# Mutations in a nanobody designed against Chromosome 19 open reading frame 60

The target was the Chromosome 19 open reading frame 60 protein from Nothobranchiidae, or possibly one domain of it. The site was a mostly helical surface combining hydrophobic and charged side chains.

Target sequence: MVPSELKTVIQRFYHLQSERLETYRLFEEGHEAYLRTAPHYDFEHYKQLVHEITQAFSGISKEVLEIKERLHQDFDRPDLSEHIEKLQSKEKQKLELTARLQLAKQQAQDHPEDEDCRDKIHEIKHHIIKNNEALSEIMQDFKYDSEECD

Starting nanobody: QVQLVESGGGLVQAGDSLRLSCAASGRGFSDAAFGWFRQALGKEREFVAVIIWSDGDAYYTDSVKGRFTISRDNAKNTVYLQMNSLKPEDTAVYYCARPDNVLYVLLLRRGDADYWGQGTQVTVSS

Co-folded model of the target and the binder:
Amino acid sequence: MVPSELKTVIQRFYHLQSERLETYRLFEEGHEAYLRTAPHYDFEHYKQLVHEITQAFSGISKEVLEIKERLHQDFDRPDLSEHIEKLQSKEKQKLELTARLQLAKQQAQDHPEDEDCRDKIHEIKHHIIKNNEALSEIMQDFKYDSEECD
Amino acid sequence: QVQLVESGGGLVQAGDSLRLSCAASGRGFSDAAFGWFRQALGKEREFVAVIIWSDGDAYYTDSVKGRFTISRDNAKNTVYLQMNSLKPEDTAVYYCARPDNVLYVLLLRRGDADYWGQGTQVTVSS
């Protein structure tokens, strides 16, 4: 039987991951909207979007790291804490890949005849897919381990 | 505190090469991006190149593509701009810049950065 407080902390973690997914969706939608303002790109709206998205990711990451420490120190669950450590490493990589993709898409839109620009987008998307597969595996392992002692 | 210090500028002849350095100090670099910009006398500051620190992915303005290379050295916390086949049109003060984090890299490309160096003069005579 999992302690009620541990179950609450784990449920908060799942909620934070759901917020992270929603934040990525909003970032992608906002960037696509920005690209549609060509050729007179609306950088002021995009700048505001990036600020809001960065604040959201920062807040989510802070709470996830607090949960990671609590799982280890308060609940004696270093196995769950380790999964979150691996997760945060891959989430940092995903943030970088997301920024790279946005820059590459801007370059491709500004140079539509340049095949190298389109090739770079394809390469980055491939890395995002592999990163997402790793994230999914970590989340599955976390879920299995958190439910095993039910 | 993040600090950026450019060096390596000077007076050279057309066709020569120069390497600029941007020594960075302060907080970690793992999620950083860096840009080089230049400002010629009487003109607006313009984008030259940007690098994403972690993997060295780089982008350039059209007028320098194929001639300039941006790179970094993890051990020295330094960003470089290798400038080959210099032209009089490359004459400018060159600035290193970075944002708070890599999510801002598209803003950096437009010259919107959180931290700027003081600049180094490059003069290319014909």
């Amino acid at each position: 039987m999992v302690p009620s407080e541990l179950k609450t902390v784990i449920q908060r973690f799942y909620h934070l991951q759901s917020e992270r997914l929603e934040t990525y969706r909003l970032f992608e939608e906002g960037h696509e909207a920005y690209l549609r303002t060509a050729p007179h790109y609306d950088f002021e709206h995009y700048k505001q979007l990036v600020h809001e998205i960065t604040q959201a990711f920062s807040g989510i990451s802070k709470e996830v790291l607090e949960i990671k420490e609590r799982l280890h120190q308060d609940f004696d669950r270093p196995d769950l804490s380790e999964h979150i450590e691996k997760l945060q490493s891959k989430e940092k990589q995903k943030l970088e890949l997301t920024a790279r993709l946005q820059l590459a898409k801007q370059q491709a839109q500004d140079h539509p005849e340049d095949e190298d620009c389109r090739d770079k987008i394809h390469e980055i998307k491939h890395h995002i897919i592999k990163n997402n597969e790793a994230l999914s595996e970590i989340m599955q392992d976390f879920k299995y381990d958190s439910e095993e002692c039910d | 505190q993040v600090q950026l210090v450019e060096s390596g500028g000077g007076l050279v002849q057309a066709g020569d090469s120069l390497r600029l350095s941007c020594a960075a100090s302060g907080r970690g670099f793992s999620d950083a991006a860096f840009g080089w910009f230049r400002q010629a006398l009487g003109k607006e500051r313009e984008f030259v190149a940007v690098i994403i620190w972690s993997d060295g992915d780089a982008y350039y303005t059209d007028s320098v593509k194929g001639r300039f290379t941006i790179s970094r050295d993890n051990a020295k916390n330094t960003v470089y701009l290798q400038m080959n086949s210099l032209k009089p049109e490359d004459t400018a003060v060159y600035y290193c810049a970075r944002p708070d984090n890599v999510l801002y890299v598209l803003l950096l490309r437009r010259g919107d950065a959180d931290y700027w160096g003081q600049g180094t003069q490059v003069t290319v005579s014909s």

In the starting model, the binder's CDR3 loop lay against target residues including Tyr46, Val50, Phe57 and Leu95, while CDR2 faced target Glu96, Arg100 and Lys120. All structures and binding outcomes were computed, not measured. Residues were numbered sequentially along each chain, without an antibody numbering scheme.

(1) The binder's Leu106 to Phe mutant was predicted to engage the target less strongly than the starting design, which remained the running best. Leucine had rested against target Tyr34, Tyr46, Leu103 and Gln106, whereas phenylalanine met target Phe43, Tyr46, Lys47 and Val50. Binder Leu107 lost target Tyr46, suggesting that the larger ring intruded on its neighbour.

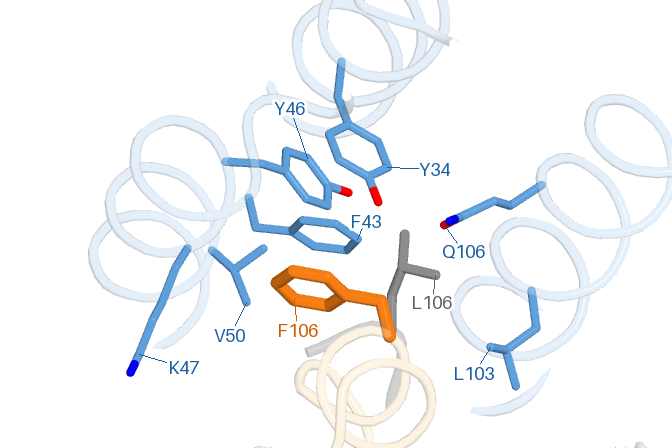
Binder Leu106 to Phe, with the old side chain in gray, the new in orange, and target residues including Tyr34, Phe43 and Tyr46 in blue. Here and below, any dashes link polar atoms that lie close in one sampled model; the discussion ignores those that don't recur across predictions.

(2) With Leu103 to Val and Val105 to Asn, the binder was expected to bind far less tightly. The shorter Val103 kept target Leu95 but no longer reached Thr54 or Phe57, and polar Asn105 gave up target Ala99 and Leu103. The pose also shifted. Lost hydrophobic packing was a plausible cause, though neither mutation was tested alone.

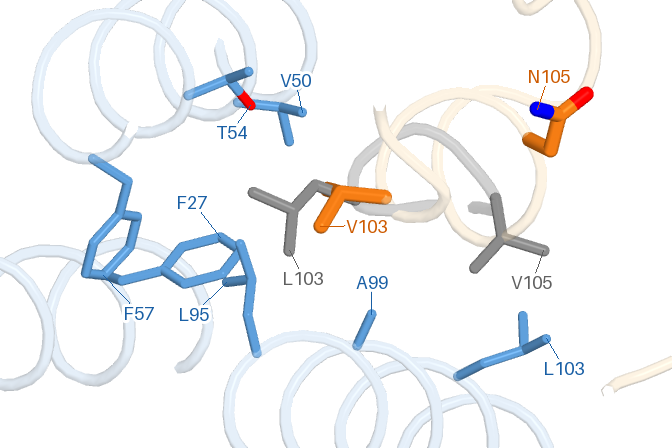
Binder Leu103 to Val and Val105 to Asn, with target Phe57, Leu95, Ala99 and Leu103.

(3) Ile52 to Leu with Asp112 to Glu, against the running best, gave stronger predicted binding, and both mutations were carried forward. Binder residue 52 stayed on target Arg100 and exchanged Glu96 for Leu103, a more natural partner for an aliphatic side chain. Glu112 preserved the salt bridge to target Lys47, while binder Asp31 gained contact with target Lys92 and Glu96. The gain could not be assigned to either mutation.

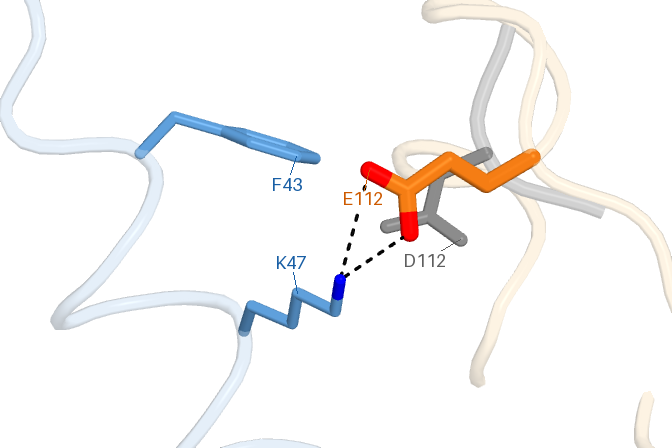
Binder Asp112 to Glu, with target Phe43 and Lys47.

(4) For the Leu106 to Asp and Arg110 to Ser mutant, modelled engagement fell sharply. Asp106 hydrogen-bonded to target His31 but abandoned leucine's packing against target Tyr46, Gln102, Leu103 and Gln106. Ser110 still touched target Phe43, without arginine's hydrogen bond to Tyr34. The new polar bond probably compensated poorly for these losses.

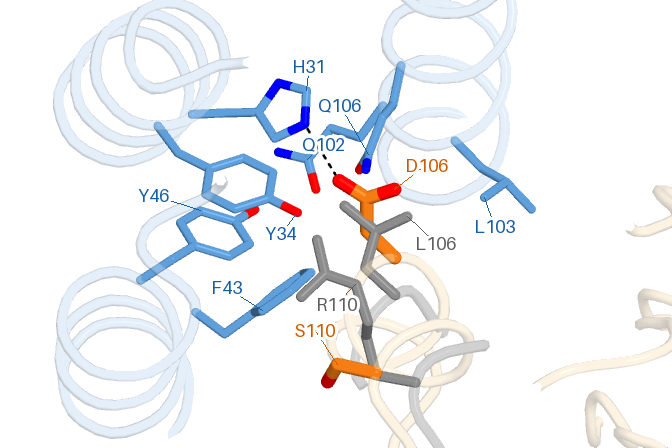
Binder Leu106 to Asp and Arg110 to Ser, with target His31, Tyr34, Phe43 and Tyr46.

(5) With Ser54 to Ile and Asp57 to Asn, the binder was expected to hold less tightly. Binder residue 54 only grazed the target in either form. Asp57, however, had formed salt bridges with target Arg100 and Lys120, which neutral asparagine merely brushed. Losing that charge seemed the likelier cause, although the mutations were not separated.

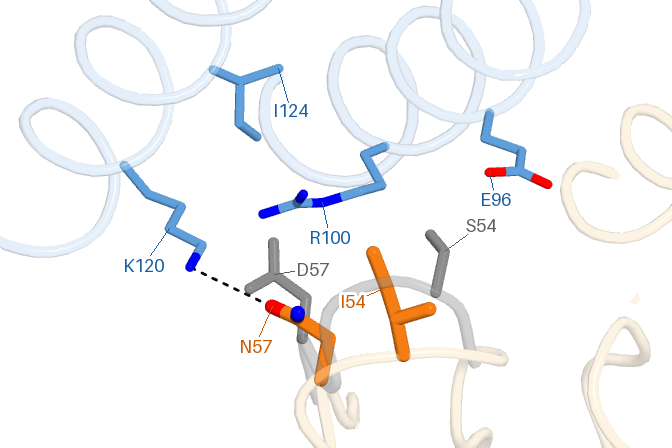
Binder Ser54 to Ile and Asp57 to Asn, with target Glu96, Arg100 and Lys120.

(6) Binder Leu103 to His, compared with the running best, was predicted to be much weaker. Leucine had sat among target Phe27, Phe57 and Leu95. Histidine kept Phe27 and Leu95 and hydrogen-bonded to target Thr54, but lost Phe57. This hydrophobic patch apparently suited leucine better than a polar ring.

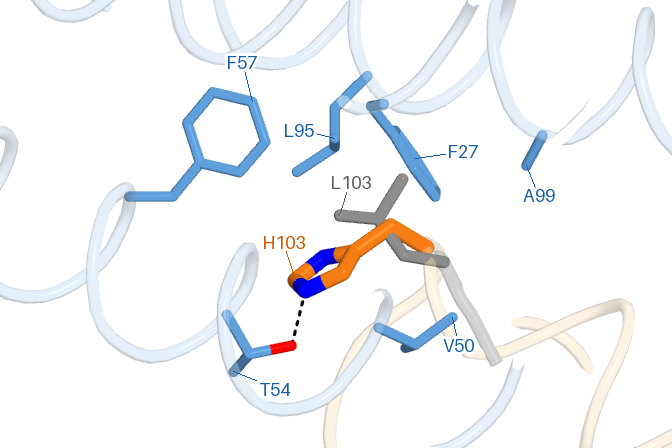
Binder Leu103 to His, with target Phe27, Thr54, Phe57 and Leu95.

(7) The Leu107 to Met and Glu112 to Arg mutant's computed engagement faded markedly. Methionine retained target Phe43, Lys47 and Val50 but not Tyr46. Arg112 found a salt bridge with target Glu44, yet placed a positive charge beside Lys47, glutamate's former partner. Both repulsion and reduced packing may have contributed.

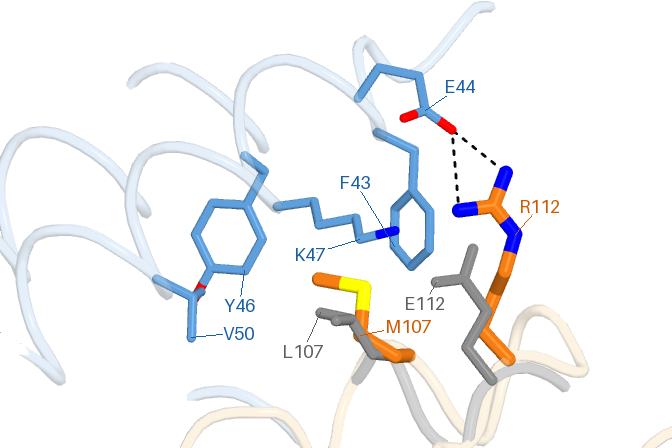
Binder Leu107 to Met and Glu112 to Arg, with target Glu44, Tyr46 and Lys47.

(8) With Leu107 to Phe and Arg110 to Leu, looser binding was expected. Phe107 touched the same target residues as leucine: Phe43, Tyr46, Lys47 and Val50. Leu110 stayed on target Phe43 but could not supply arginine's hydrogen bond to Tyr34. These small contact changes did not clearly explain the decline.

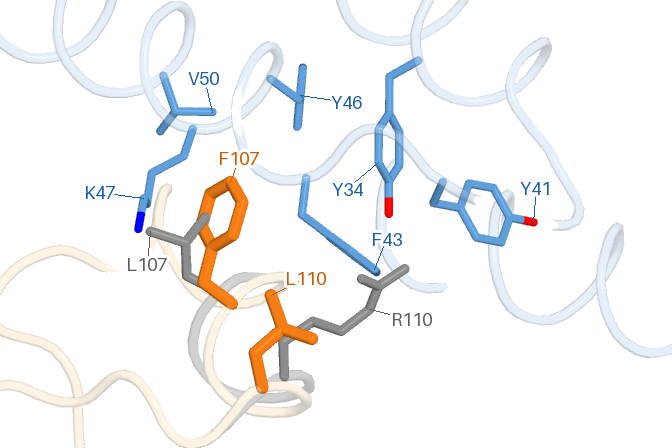
Binder Leu107 to Phe and Arg110 to Leu, with target Tyr34, Phe43, Tyr46 and Val50.

(9) Leu106 to Phe, now set against a running best carrying Leu52 and Glu112, was modelled as far weaker. The ring left target Gln102, Leu103 and Gln106 for Phe43, Lys47 and Val50, the surface used by binder Leu107. That neighbour again lost target Tyr46, consistent with crowding.

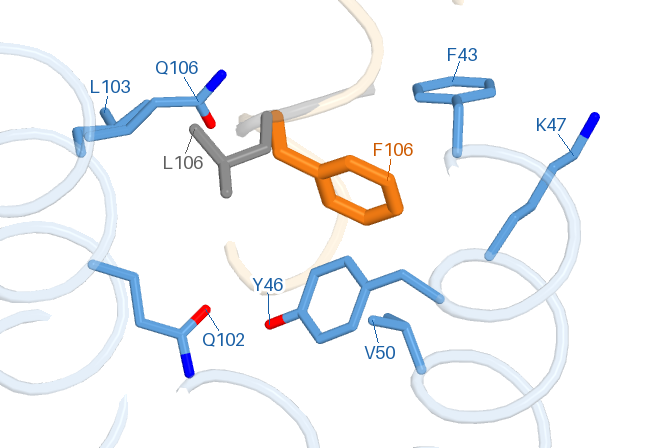
Binder Leu106 to Phe, with target Phe43, Tyr46, Val50 and Gln102.

(10) In the binder's Asp57 to His and Leu103 to Arg mutant, predicted engagement dropped steeply. The binder could not be placed reliably, so its new contacts were unknown. The mutations removed the acid paired with target Arg100 and Lys120 and put a charge where leucine had met target Phe27, Phe57 and Leu95. Either could have been damaging.

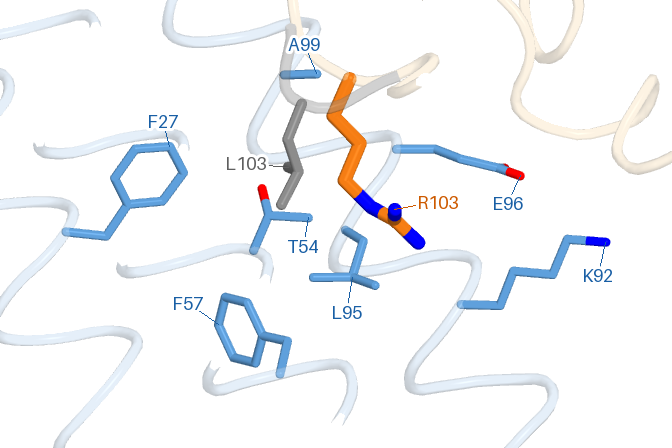
Binder Leu103 to Arg, overlaid on the earlier design's pose, with target Phe27, Phe57 and Leu95.

(11) With Leu52 to Met, the binder was expected to bind about as tightly, and leucine was retained. Methionine kept target Arg100 but touched Glu96 instead of target Leu103. The original isoleucine had the same partners as methionine, so reaching target Leu103 from here was probably not essential.

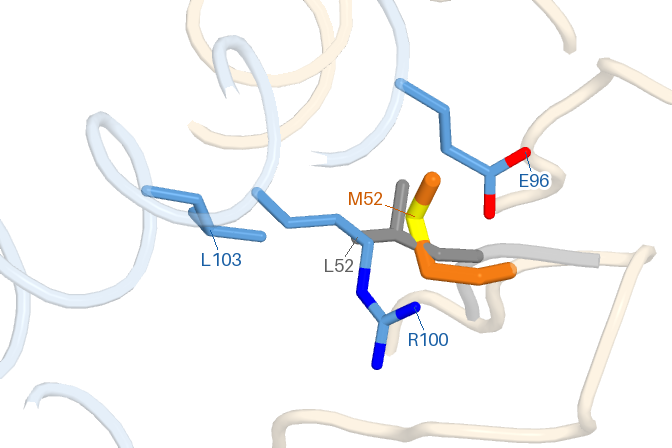
Binder Leu52 to Met, with target Glu96, Arg100 and Leu103.

(12) Asn101 to Glu, relative to the running best, was computed to be stronger and was carried forward. Both side chains lay against target Thr54, so the local contact offered no explanation. Elsewhere, binder Asp31 gained a salt bridge to target Lys92, and binder Trp53 and Val102 met target Glu96 and Leu95, respectively. Other contacts disappeared, including binder Ser30's hydrogen bond to target Lys92. The benefit may have been indirect.

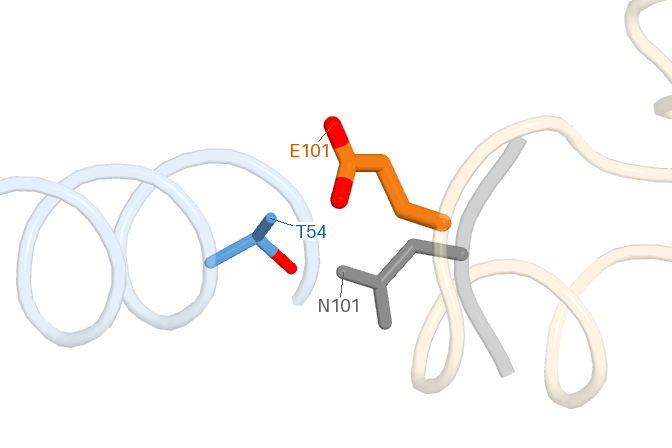
Binder Asn101 to Glu, with target Thr54.

(13) The binder's Trp53 to Asn and Leu103 to Asn mutant was predicted to engage far more weakly. No dependable pose emerged. Tryptophan had rested on target Glu96, and leucine on target Phe27, Phe57 and Leu95. Small polar amides presumably could not replace that packing, though their separate effects were unresolved.

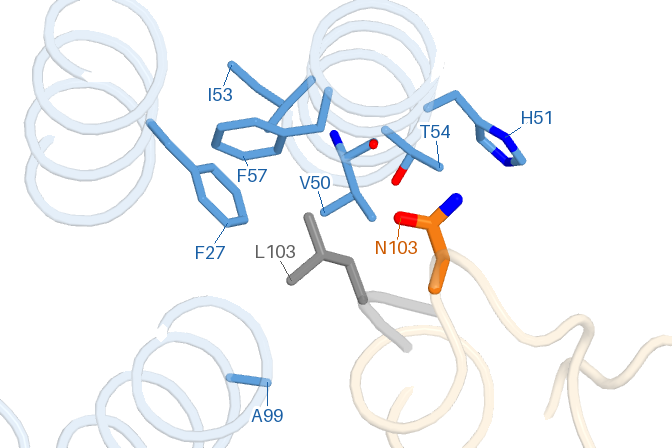
Binder Leu103 to Asn, overlaid on the earlier design's pose, with target Phe27, Thr54 and Phe57.

(14) With Leu106 to Glu, the binder was expected to bind much less tightly. Leucine had contacted target Phe27, Tyr46, Ala99, Gln102 and Leu103. Of these, glutamate kept only Tyr46, adding contact with target Gln106 and, like aspartate earlier, a hydrogen bond to His31. This isolated mutation suggested that an acid suited the largely nonpolar surroundings poorly.

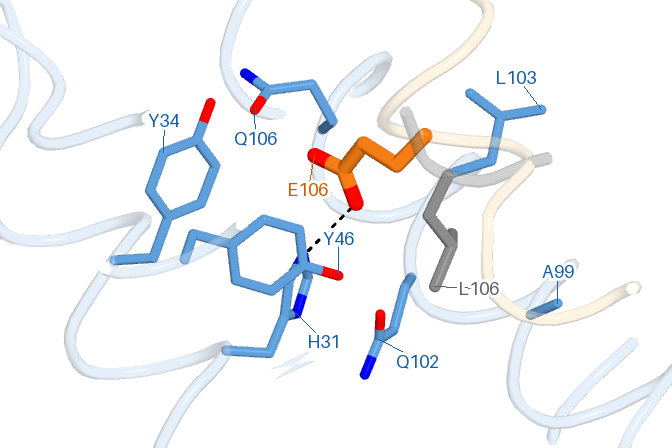
Binder Leu106 to Glu, with target His31, Tyr46, Leu103 and Gln106.

(15) Ala58 to Thr with Tyr104 to Gly, versus the running best, was roughly equivalent in the prediction, and neither was kept. Binder residue 58 had no persistent target contact before or after. Glycine removed tyrosine's packing against target Val50, His51 and Thr54 and its hydrogen bond to His51. The contacts did not explain why this loss was tolerated.

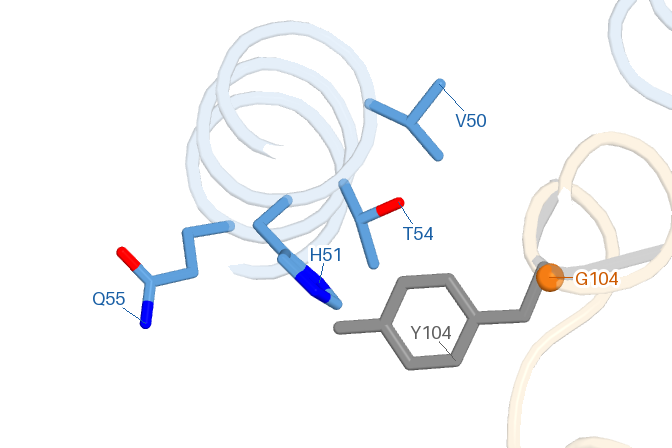
Binder Tyr104 to Gly, with target Val50, His51 and Thr54.

(16) For Leu106 to Phe in the Glu101 background, modelled engagement diminished greatly. This time the ring kept most of leucine's partners, losing target Phe27. Binder Arg109 lost its salt bridge to target Asp110, and binder Leu107 lost target Tyr46. That Tyr46 loss accompanied every Phe106 mutant, suggesting that the extra bulk disturbed the loop wherever the ring settled.

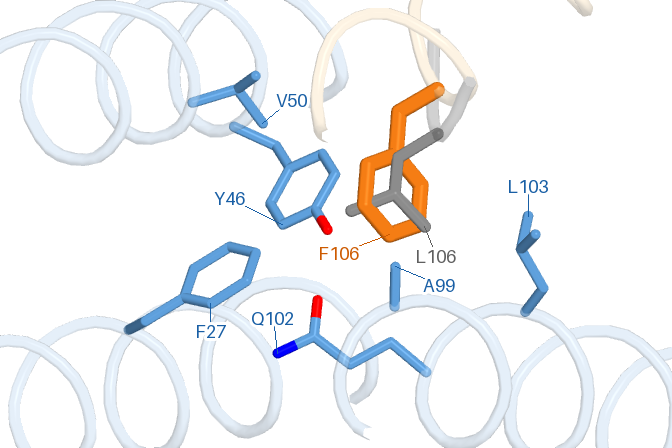
Binder Leu106 to Phe, with target Phe27, Tyr46, Ala99 and Leu103.

(17) With Asp55 to Trp, binding was expected to be about as tight, and aspartate stayed. Tryptophan replaced a salt bridge to target Arg100 with packing against target Gln93, Leu97, Arg100 and His127 and a hydrogen bond to Glu96. The broader contact may simply have offset the lost charge pairing.

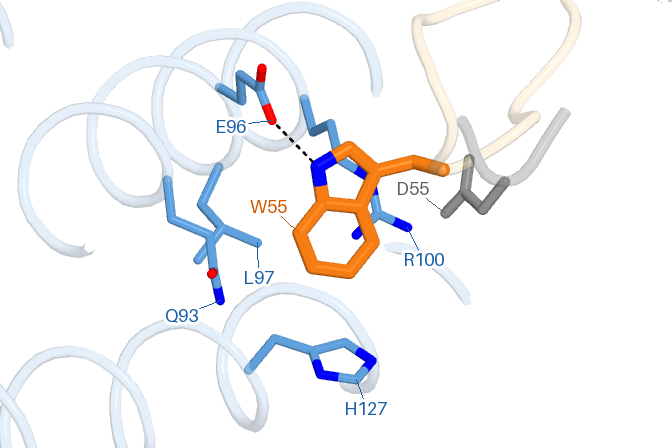
Binder Asp55 to Trp, with target Glu96, Leu97, Arg100 and His127.

(18) Arg110 to Lys, against the running best, was predicted to be comparable and was not adopted. Both long, positive side chains leaned on target Phe43, as might be expected of a conservative exchange. Binder Asp55 lost its salt bridge to target Arg100 without evident cost.

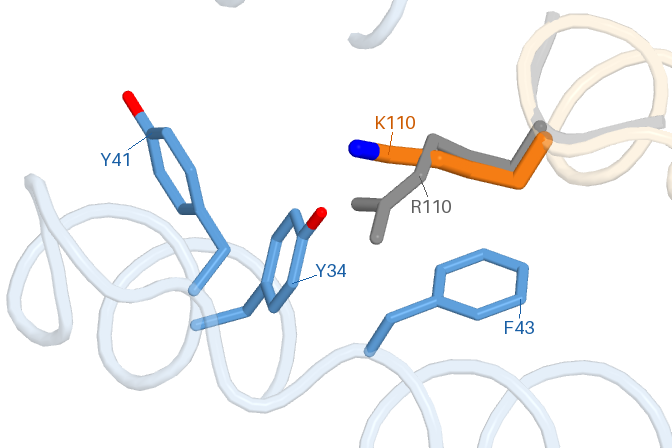
Binder Arg110 to Lys, with target Tyr34, Tyr41 and Phe43.

The best design overall was mutant 12, carrying Ile52 to Leu, Asn101 to Glu and Asp112 to Glu. It was predicted to bind far better than the starting nanobody, with a confidently modelled interface.

Final sequence: QVQLVESGGGLVQAGDSLRLSCAASGRGFSDAAFGWFRQALGKEREFVAVILWSDGDAYYTDSVKGRFTISRDNAKNTVYLQMNSLKPEDTAVYYCARPDEVLYVLLLRRGEADYWGQGTQVTVSS

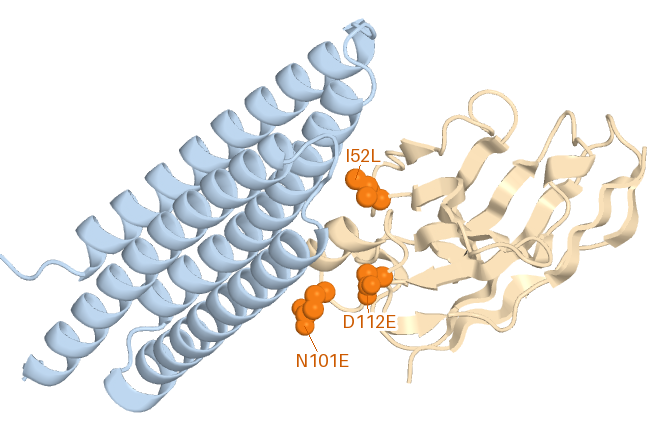
The final complex, with the target in pale blue, the binder in pale orange, and side chains differing from the start as orange spheres.

The predictions favored an interface centred on CDR3 leucines. Binder Leu103 covered target Phe27, Phe57 and Leu95, and binder Leu106 lay among target Tyr46, Ala99 and Leu103. Every mutant replacing either fared worse, even when it gained a hydrogen bond. This argued against acids or a bulky phenyl ring at 106, and against histidine at 103, where smaller, polar or charged replacements also lost in paired mutations. Binder Leu107, on target Phe43, Tyr46 and Val50, also appeared preferred, though it was never changed alone.

Around these leucines, the predictions favored acidic binder residues: Glu101, for reasons that remained unclear, and, on evidence from paired mutations, Asp57 facing target Arg100 and Lys120 and Glu112 facing target Lys47. There was more freedom at binder positions 52 (leucine or methionine), 55 (aspartate or tryptophan), 110 (arginine or lysine) and apparently 104. Overall, the models favored preserving the leucines' size and nonpolar character, and avoiding the removal or reversal of the negative charges at binder positions 57 and 112.